User: My target is a putative endonuclease from Megasphaera: MMYYTYMVLCADNTLYTGWTLDVKKRVTVHNNGMGAKYTRSRRPVQLVWCAAFSTRHDAMHWERLIKQWPRKKKEQLYKNCICRVEEQERV

My starting nanobody is: QLQLVESGGGLVQAGGSMRLSCAASGSIKSQVIGWHRQAPGKQRELVAAILDDVTAYDDSVKGRFTISRDNTKNTVYLQMNSLKVEDTAVYYCARMQYRGGIYRPYWGQGTQVTVSS

A model of the two together, with the target as the first chain:
């Protein structure tokens, strides 16, 4: 079972970081307005970064640590490689 | 394929210090590297991460551990001060590798740290 840390780019050009068991479903939930208070008013959101871990603790810890980084460093994570939702299912 | 080798572990008394090294086979510039640890019977936990000059720490090690890098030696360090028995674990470094459209951790072999009272 895989656990994912992810980052989405919101319509207002802000970034939101989270973790989930299913990135494709989670992005859909955000875009339906049922995800998070932060993203509800900033739709649509686009997946820009995603990492797969074998444990929930790793996914949660990486989420917390990435949140500490300034915007420019978060952009470094995805500026050359934008994560694709369909590829997260290939472990 | 970037290879990672941890070293510097061993036995140390509580209150002591130790520096771990994570030597990479290639450039660590613009690479996300983290130190994780796994104590016996516990889940692995991320303790520190670095991307170039920017660092982040788990609350359990803030003020005691420092992650740093030397790009000329392609090495990431974890300086551990004020060590406690609960810091006993196998310490792993990991690089976040882009593969198949998603990032995945690529792990080193680990180095044992044992803190005795």

Where does it sit on the target?

Advisor: Its framework and CDR2 cover a helical surface around target Trp62, Leu65, Trp69 and Lys73, while CDR3 runs along the target strand from Trp49 to Phe53. Numbering is sequential along each chain, with no antibody scheme. All structures and binding outcomes here are computed predictions, not measurements. Each round compares one mutation with the parent, the best design so far.

User: Tell me what binder Val32 to Lys does to affinity for the target.

Advisor: It sharply lowers predicted affinity. Val32, in CDR1, rests against target Trp62 and Trp69, and the lysine variant has no reliable placement. Burying a charge among those rings is probably costly.

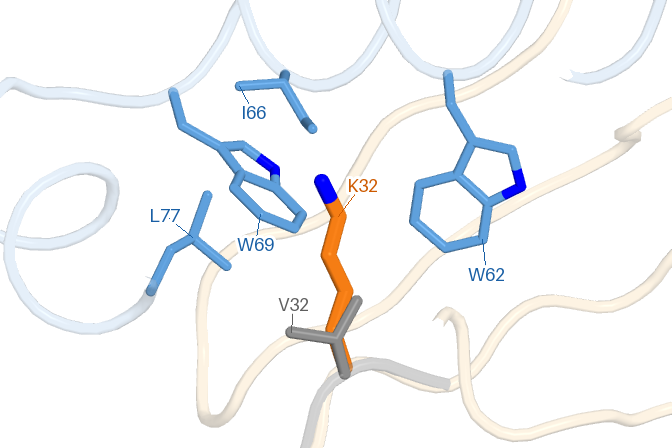
Val32 to Lys on the parent's pose, with the old side chain gray, the new one orange, and target residues including Trp62 and Trp69 blue. The close-ups each come from a single predicted structure, whose polar contacts are dashed; a bond that most other predictions lack is treated as absent in the text.

User: Would ordering Met96 to Arg give me a better binder than I have now?

Advisor: No, a much worse one is predicted. Met96, in CDR3, lies against target Phe53 and Trp62. With arginine, no dependable complex emerges, suggesting that this aromatic patch needs a nonpolar partner.

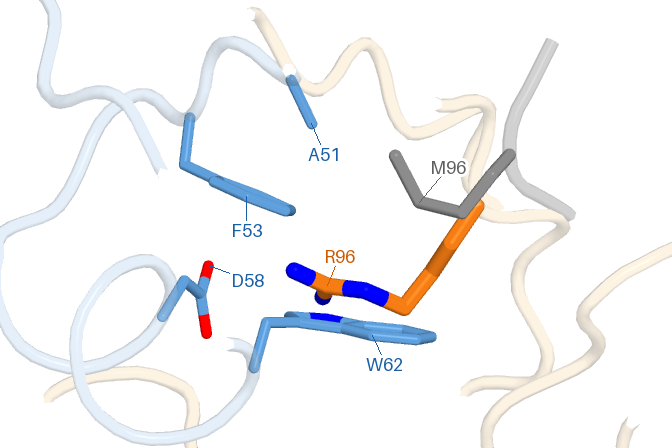
Met96 to Arg on the parent's pose, with target Phe53 and Trp62.

User: Could you help me understand how Val54 to Ala affects recognition of the target?

Advisor: Predicted recognition improves, and this becomes the parent. Val54, in CDR2, touches target Trp69, Pro70 and Lys73; alanine gives up only Pro70. Binder Thr55 gains a backbone hydrogen bond to target Trp69, binder Ala56 also reaches that residue, and binder Glu45 meets target His61. The smaller side chain may let CDR2 settle closer.

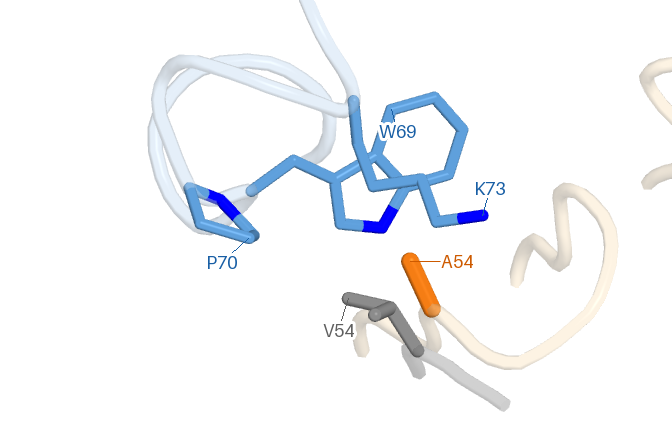
Val54 to Ala, with target Trp69, Pro70 and Lys73.

User: What does Ala56 to Trp do to affinity?

Advisor: It lowers predicted affinity greatly. Ala56, in CDR2, nestles against target Leu65, Gln68 and Trp69, whereas the variant cannot be placed with confidence. There is probably no room for an indole so near the helix.

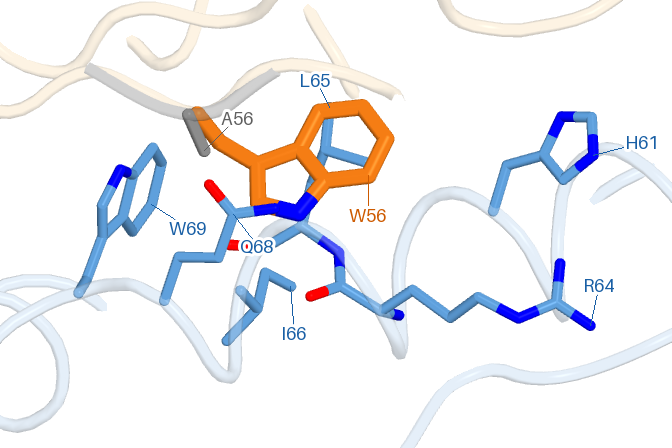
Ala56 to Trp on the parent's pose, with target Leu65, Gln68 and Trp69.

User: Would Gly101 to Gln give me a better binder?

Advisor: No, it is expected to be far worse. In this parent, Gly101 of CDR3 forms a backbone-to-backbone hydrogen bond with target Arg84. Glutamine leaves the binding arrangement uncertain, perhaps because the loop needs a turn that glycine makes most easily.

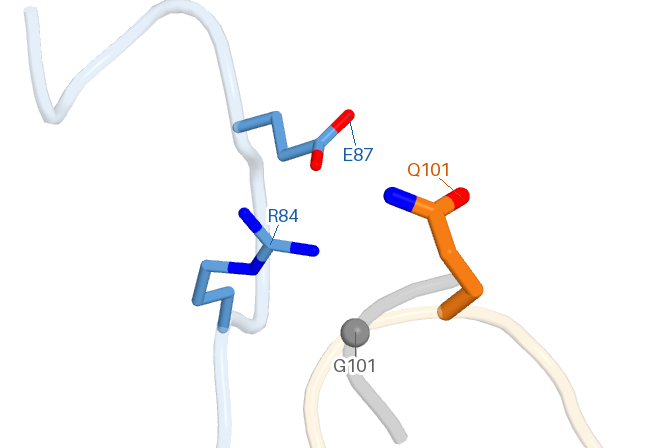
Gly101 to Gln on the parent's pose, with target Arg84 and Glu87.

User: I wonder how Gly101 to Tyr affects recognition.

Advisor: Modelled recognition suffers badly, with no trustworthy complex to show whether the bond to target Arg84 survives. Two quite different side chains fare alike, which points to a need for glycine's flexibility or small size.

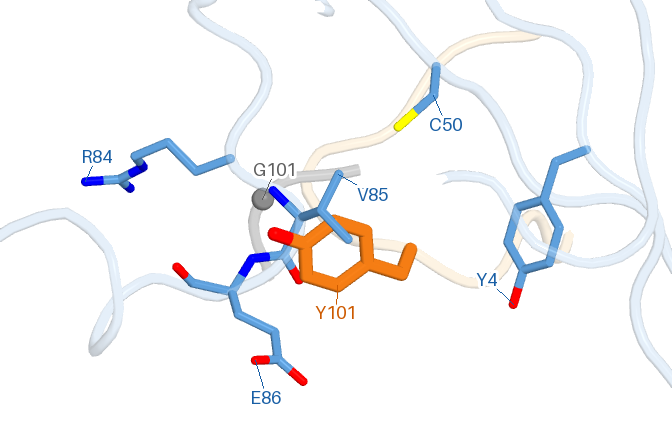
Gly101 to Tyr on the parent's pose, with target Tyr4, Cys50 and Arg84.

User: Tell me what Asp53 to Gln does to affinity.

Advisor: Predicted affinity falls steeply. Asp53, in CDR2, forms a salt bridge with target Lys73 in this parent, and the variant finds no convincing fit. Glutamine can hydrogen bond but is neutral, so the missing charge may be responsible.

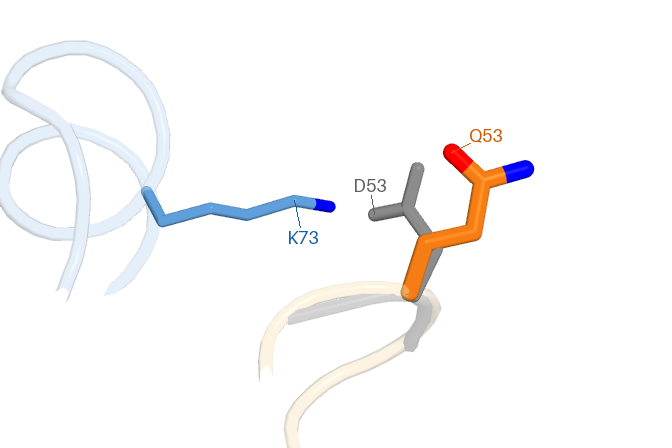
Asp53 to Gln on the parent's pose, with target Lys73.

User: Would ordering Leu51 to Gln get me a better binder?

Advisor: No, the prediction is a far worse one. Leu51, in CDR2, sits among target Trp69, Lys73, Gln76 and Leu77. The variant's position is unresolved, but a polar amide plausibly suits this largely greasy niche poorly.

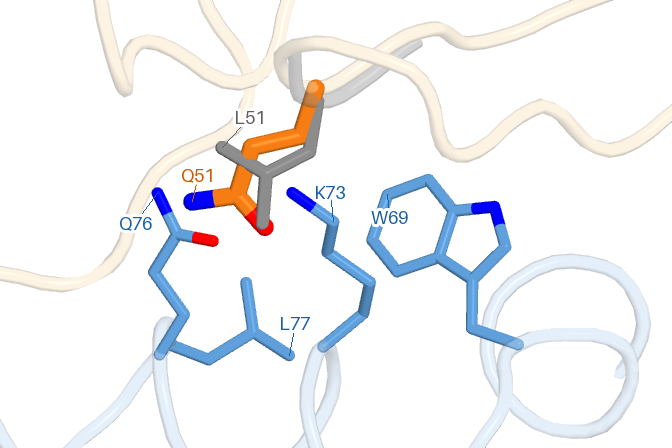
Leu51 to Gln on the parent's pose, with target Trp69, Lys73, Gln76 and Leu77.

User: Help me understand the effect of Ala56 to Phe on recognition.

Advisor: Predicted recognition suffers severely. Alanine's fit against target Leu65, Gln68 and Trp69 gives way to no reliable complex. As with tryptophan, the ring is probably too bulky.

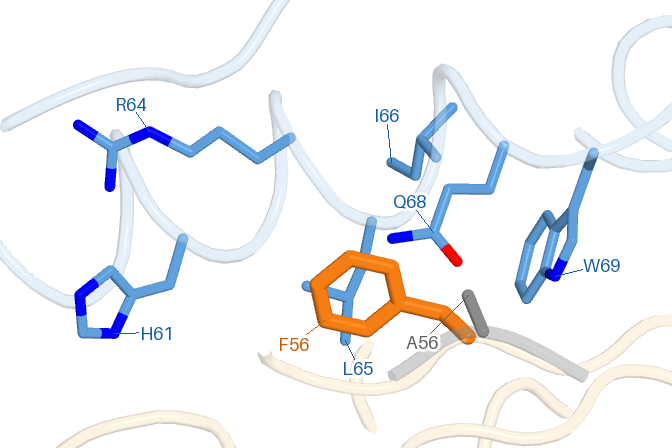
Ala56 to Phe on the parent's pose, with target Leu65, Gln68 and Trp69.

User: What does Tyr98 to Arg do to affinity?

Advisor: It raises predicted affinity, so Arg98 joins Ala54 in the parent. Tyr98, in CDR3, touches target Cys81 and Ile82 and hydrogen bonds to the latter's backbone. Arginine keeps only Cys81. Binder Gly101 also loses its bond to target Arg84, and binder Ile102 its contact with target Tyr4. These losses do not explain the improvement.

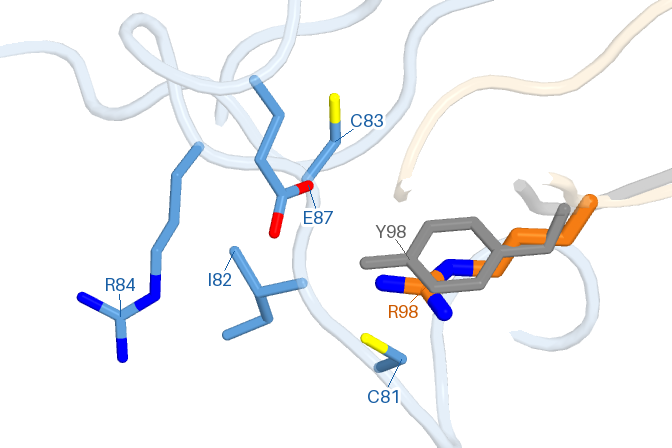
Tyr98 to Arg, with target Cys81, Ile82 and Arg84.

User: Would Ile102 to Tyr be a better binder to order?

Advisor: No, it is predicted to be worse. Ile102, in CDR3, lies along target Cys50, Ala51 and Ala52 and touches Gln88. Tyrosine keeps only Cys50 of these and adds target Tyr4. The branched aliphatic side chain seems to follow the strand better.

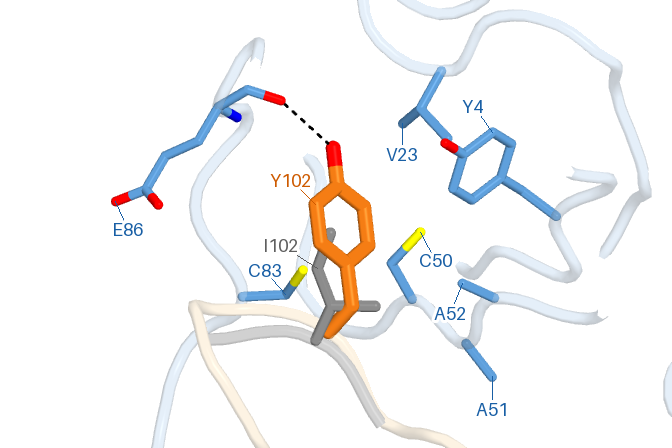
Ile102 to Tyr, with target Tyr4, Cys50, Ala51 and Ala52.

User: I wonder what Val32 to Leu means for recognition.

Advisor: Predicted recognition looks essentially the same, so the parent keeps valine. Here Val32 touches only target Trp62, while leucine also reaches Trp49, Trp69 and Leu77. Binder Leu51 meanwhile trades target Lys73 for Leu77. The position appears to tolerate a larger nonpolar residue without profiting from it.

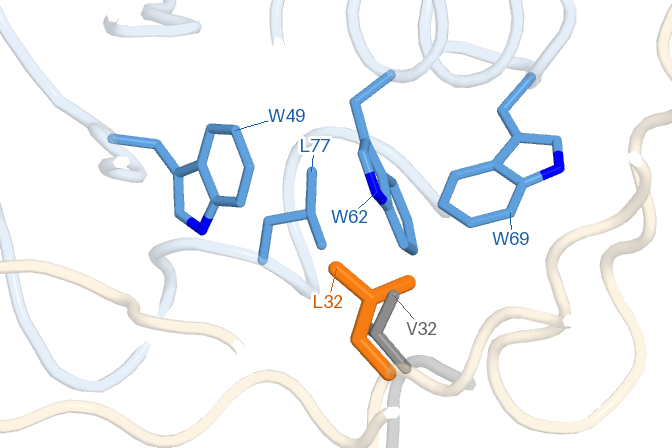
Val32 to Leu, with target Trp49, Trp62, Trp69 and Leu77.

User: Tell me what Leu51 to Gln does to affinity in the current parent.

Advisor: It again lowers predicted affinity greatly. Leucine leans on target Trp69, Lys73 and Gln76. Glutamine stays against Trp69 and hydrogen bonds to Gln76 and the Lys73 backbone, while binder Asp52 loses its bond to Gln76. The new bonds apparently cannot repay that loss and the reduced nonpolar packing.

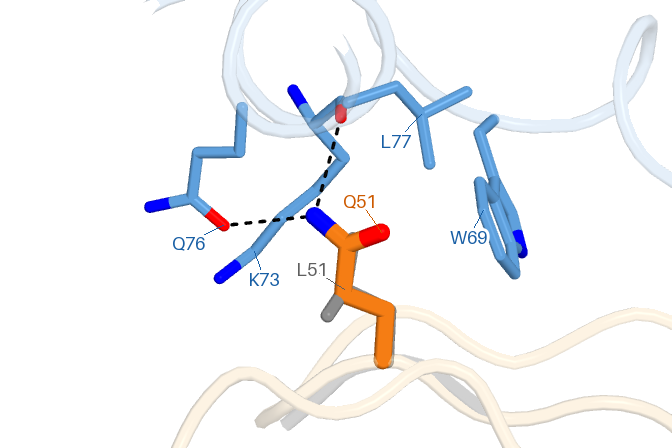
Leu51 to Gln, with target Trp69, Lys73 and Gln76.

User: Would ordering Met96 to Leu improve on what I have?

Advisor: Yes, a better binder is predicted, and Leu96 is carried forward. It keeps methionine's contacts with target Phe53 and Trp62 and adds Trp49. Binder Leu51 gains target Leu77, though binder Asp58 loses its salt bridge to target Arg64. Leucine, uncharged unlike arginine and less flexible than methionine, probably fills this aromatic pocket more snugly.

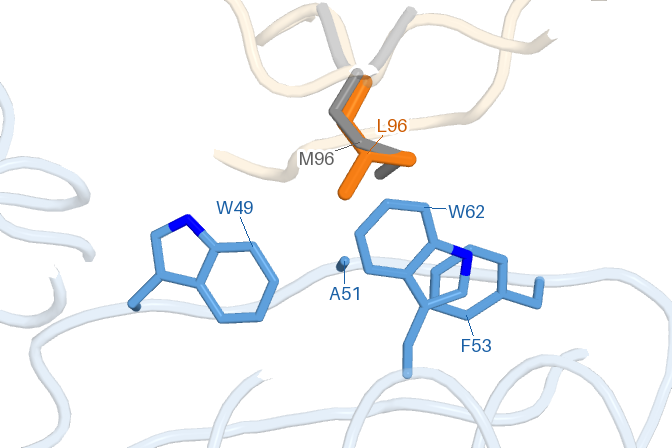
Met96 to Leu, with target Trp49, Phe53 and Trp62.

User: Could you explain how Arg104 to Pro affects recognition?

Advisor: Predicted recognition suffers heavily. Arg104, in CDR3, only grazes target Met2 and Ala52, so contacts hardly explain why the variant has no credible placement. Proline restricts the backbone and may distort neighbouring binder Tyr103, which pairs with the target strand.

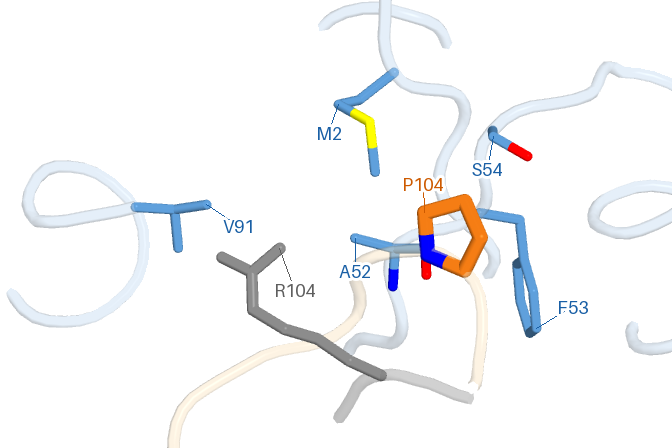
Arg104 to Pro on the parent's pose, with target Met2 and Ala52.

User: What does Pro105 to Tyr do to affinity?

Advisor: It cuts predicted affinity sharply. Pro105, in CDR3, rests on target Phe53. Tyrosine keeps that contact and adds packing and a hydrogen bond with target Trp62. However, binder framework His36 loses both of those interactions with Trp62, and binder Gln43 stops packing against target His57. Tyrosine seems to displace an existing partner.

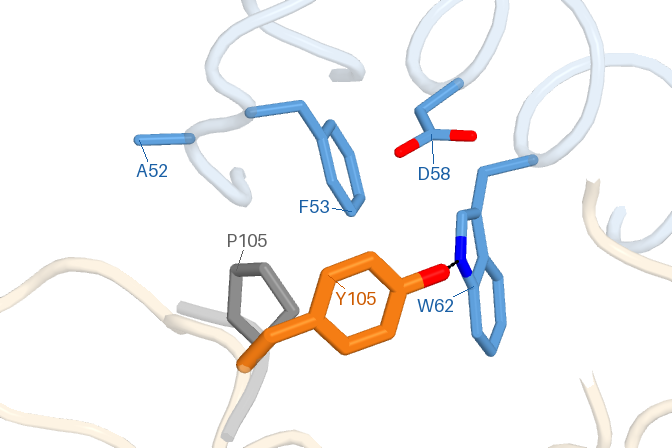
Pro105 to Tyr, with target Phe53 and Trp62.

User: Which variant ranks highest overall?

Advisor: The one combining Val54 to Ala, Tyr98 to Arg and Met96 to Leu. It has a confidently modelled interface and is predicted to bind far better than the start. Its sequence is: QLQLVESGGGLVQAGGSMRLSCAASGSIKSQVIGWHRQAPGKQRELVAAILDDATAYDDSVKGRFTISRDNTKNTVYLQMNSLKVEDTAVYYCARLQRRGGIYRPYWGQGTQVTVSS

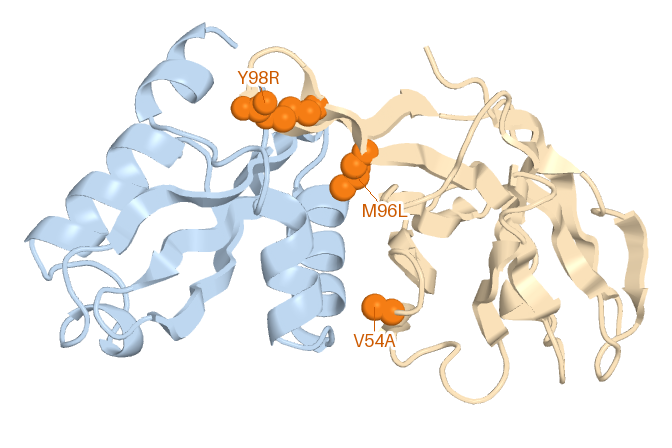
The whole final complex, with the target pale blue, the binder pale orange and the side chains that differ from the start as orange spheres.

User: What does this target want from a binder?

Advisor: The predictions favor aliphatic side chains against its aromatic residues: binder Leu96 among target Trp49, Phe53 and Trp62, binder Leu51 beside target Trp69, and valine or leucine at binder position 32. Near target Trp69, they favor small residues, with alanine at binder positions 54 and 56.

In CDR3, they favor Ile102 along the target strand, Pro105 on target Phe53, and arginine over tyrosine at 98, for unclear reasons. Binder Tyr103 pairs its backbone with target Cys50 and Ala52. In the framework, His36 bonds to target Trp62, Arg44 forms a salt bridge with target Asp58, and Leu46 covers target His61, Trp62 and Leu65, although no round tests these four binder residues.

The predictions argue against positive charge at binder positions 32 and 96, glutamine in place of Leu51 or Asp53, aromatic rings at 56, 102 and 105, replacing Gly101, and proline at 104. Extra contacts alone do not ensure better predicted binding, especially when they displace existing ones.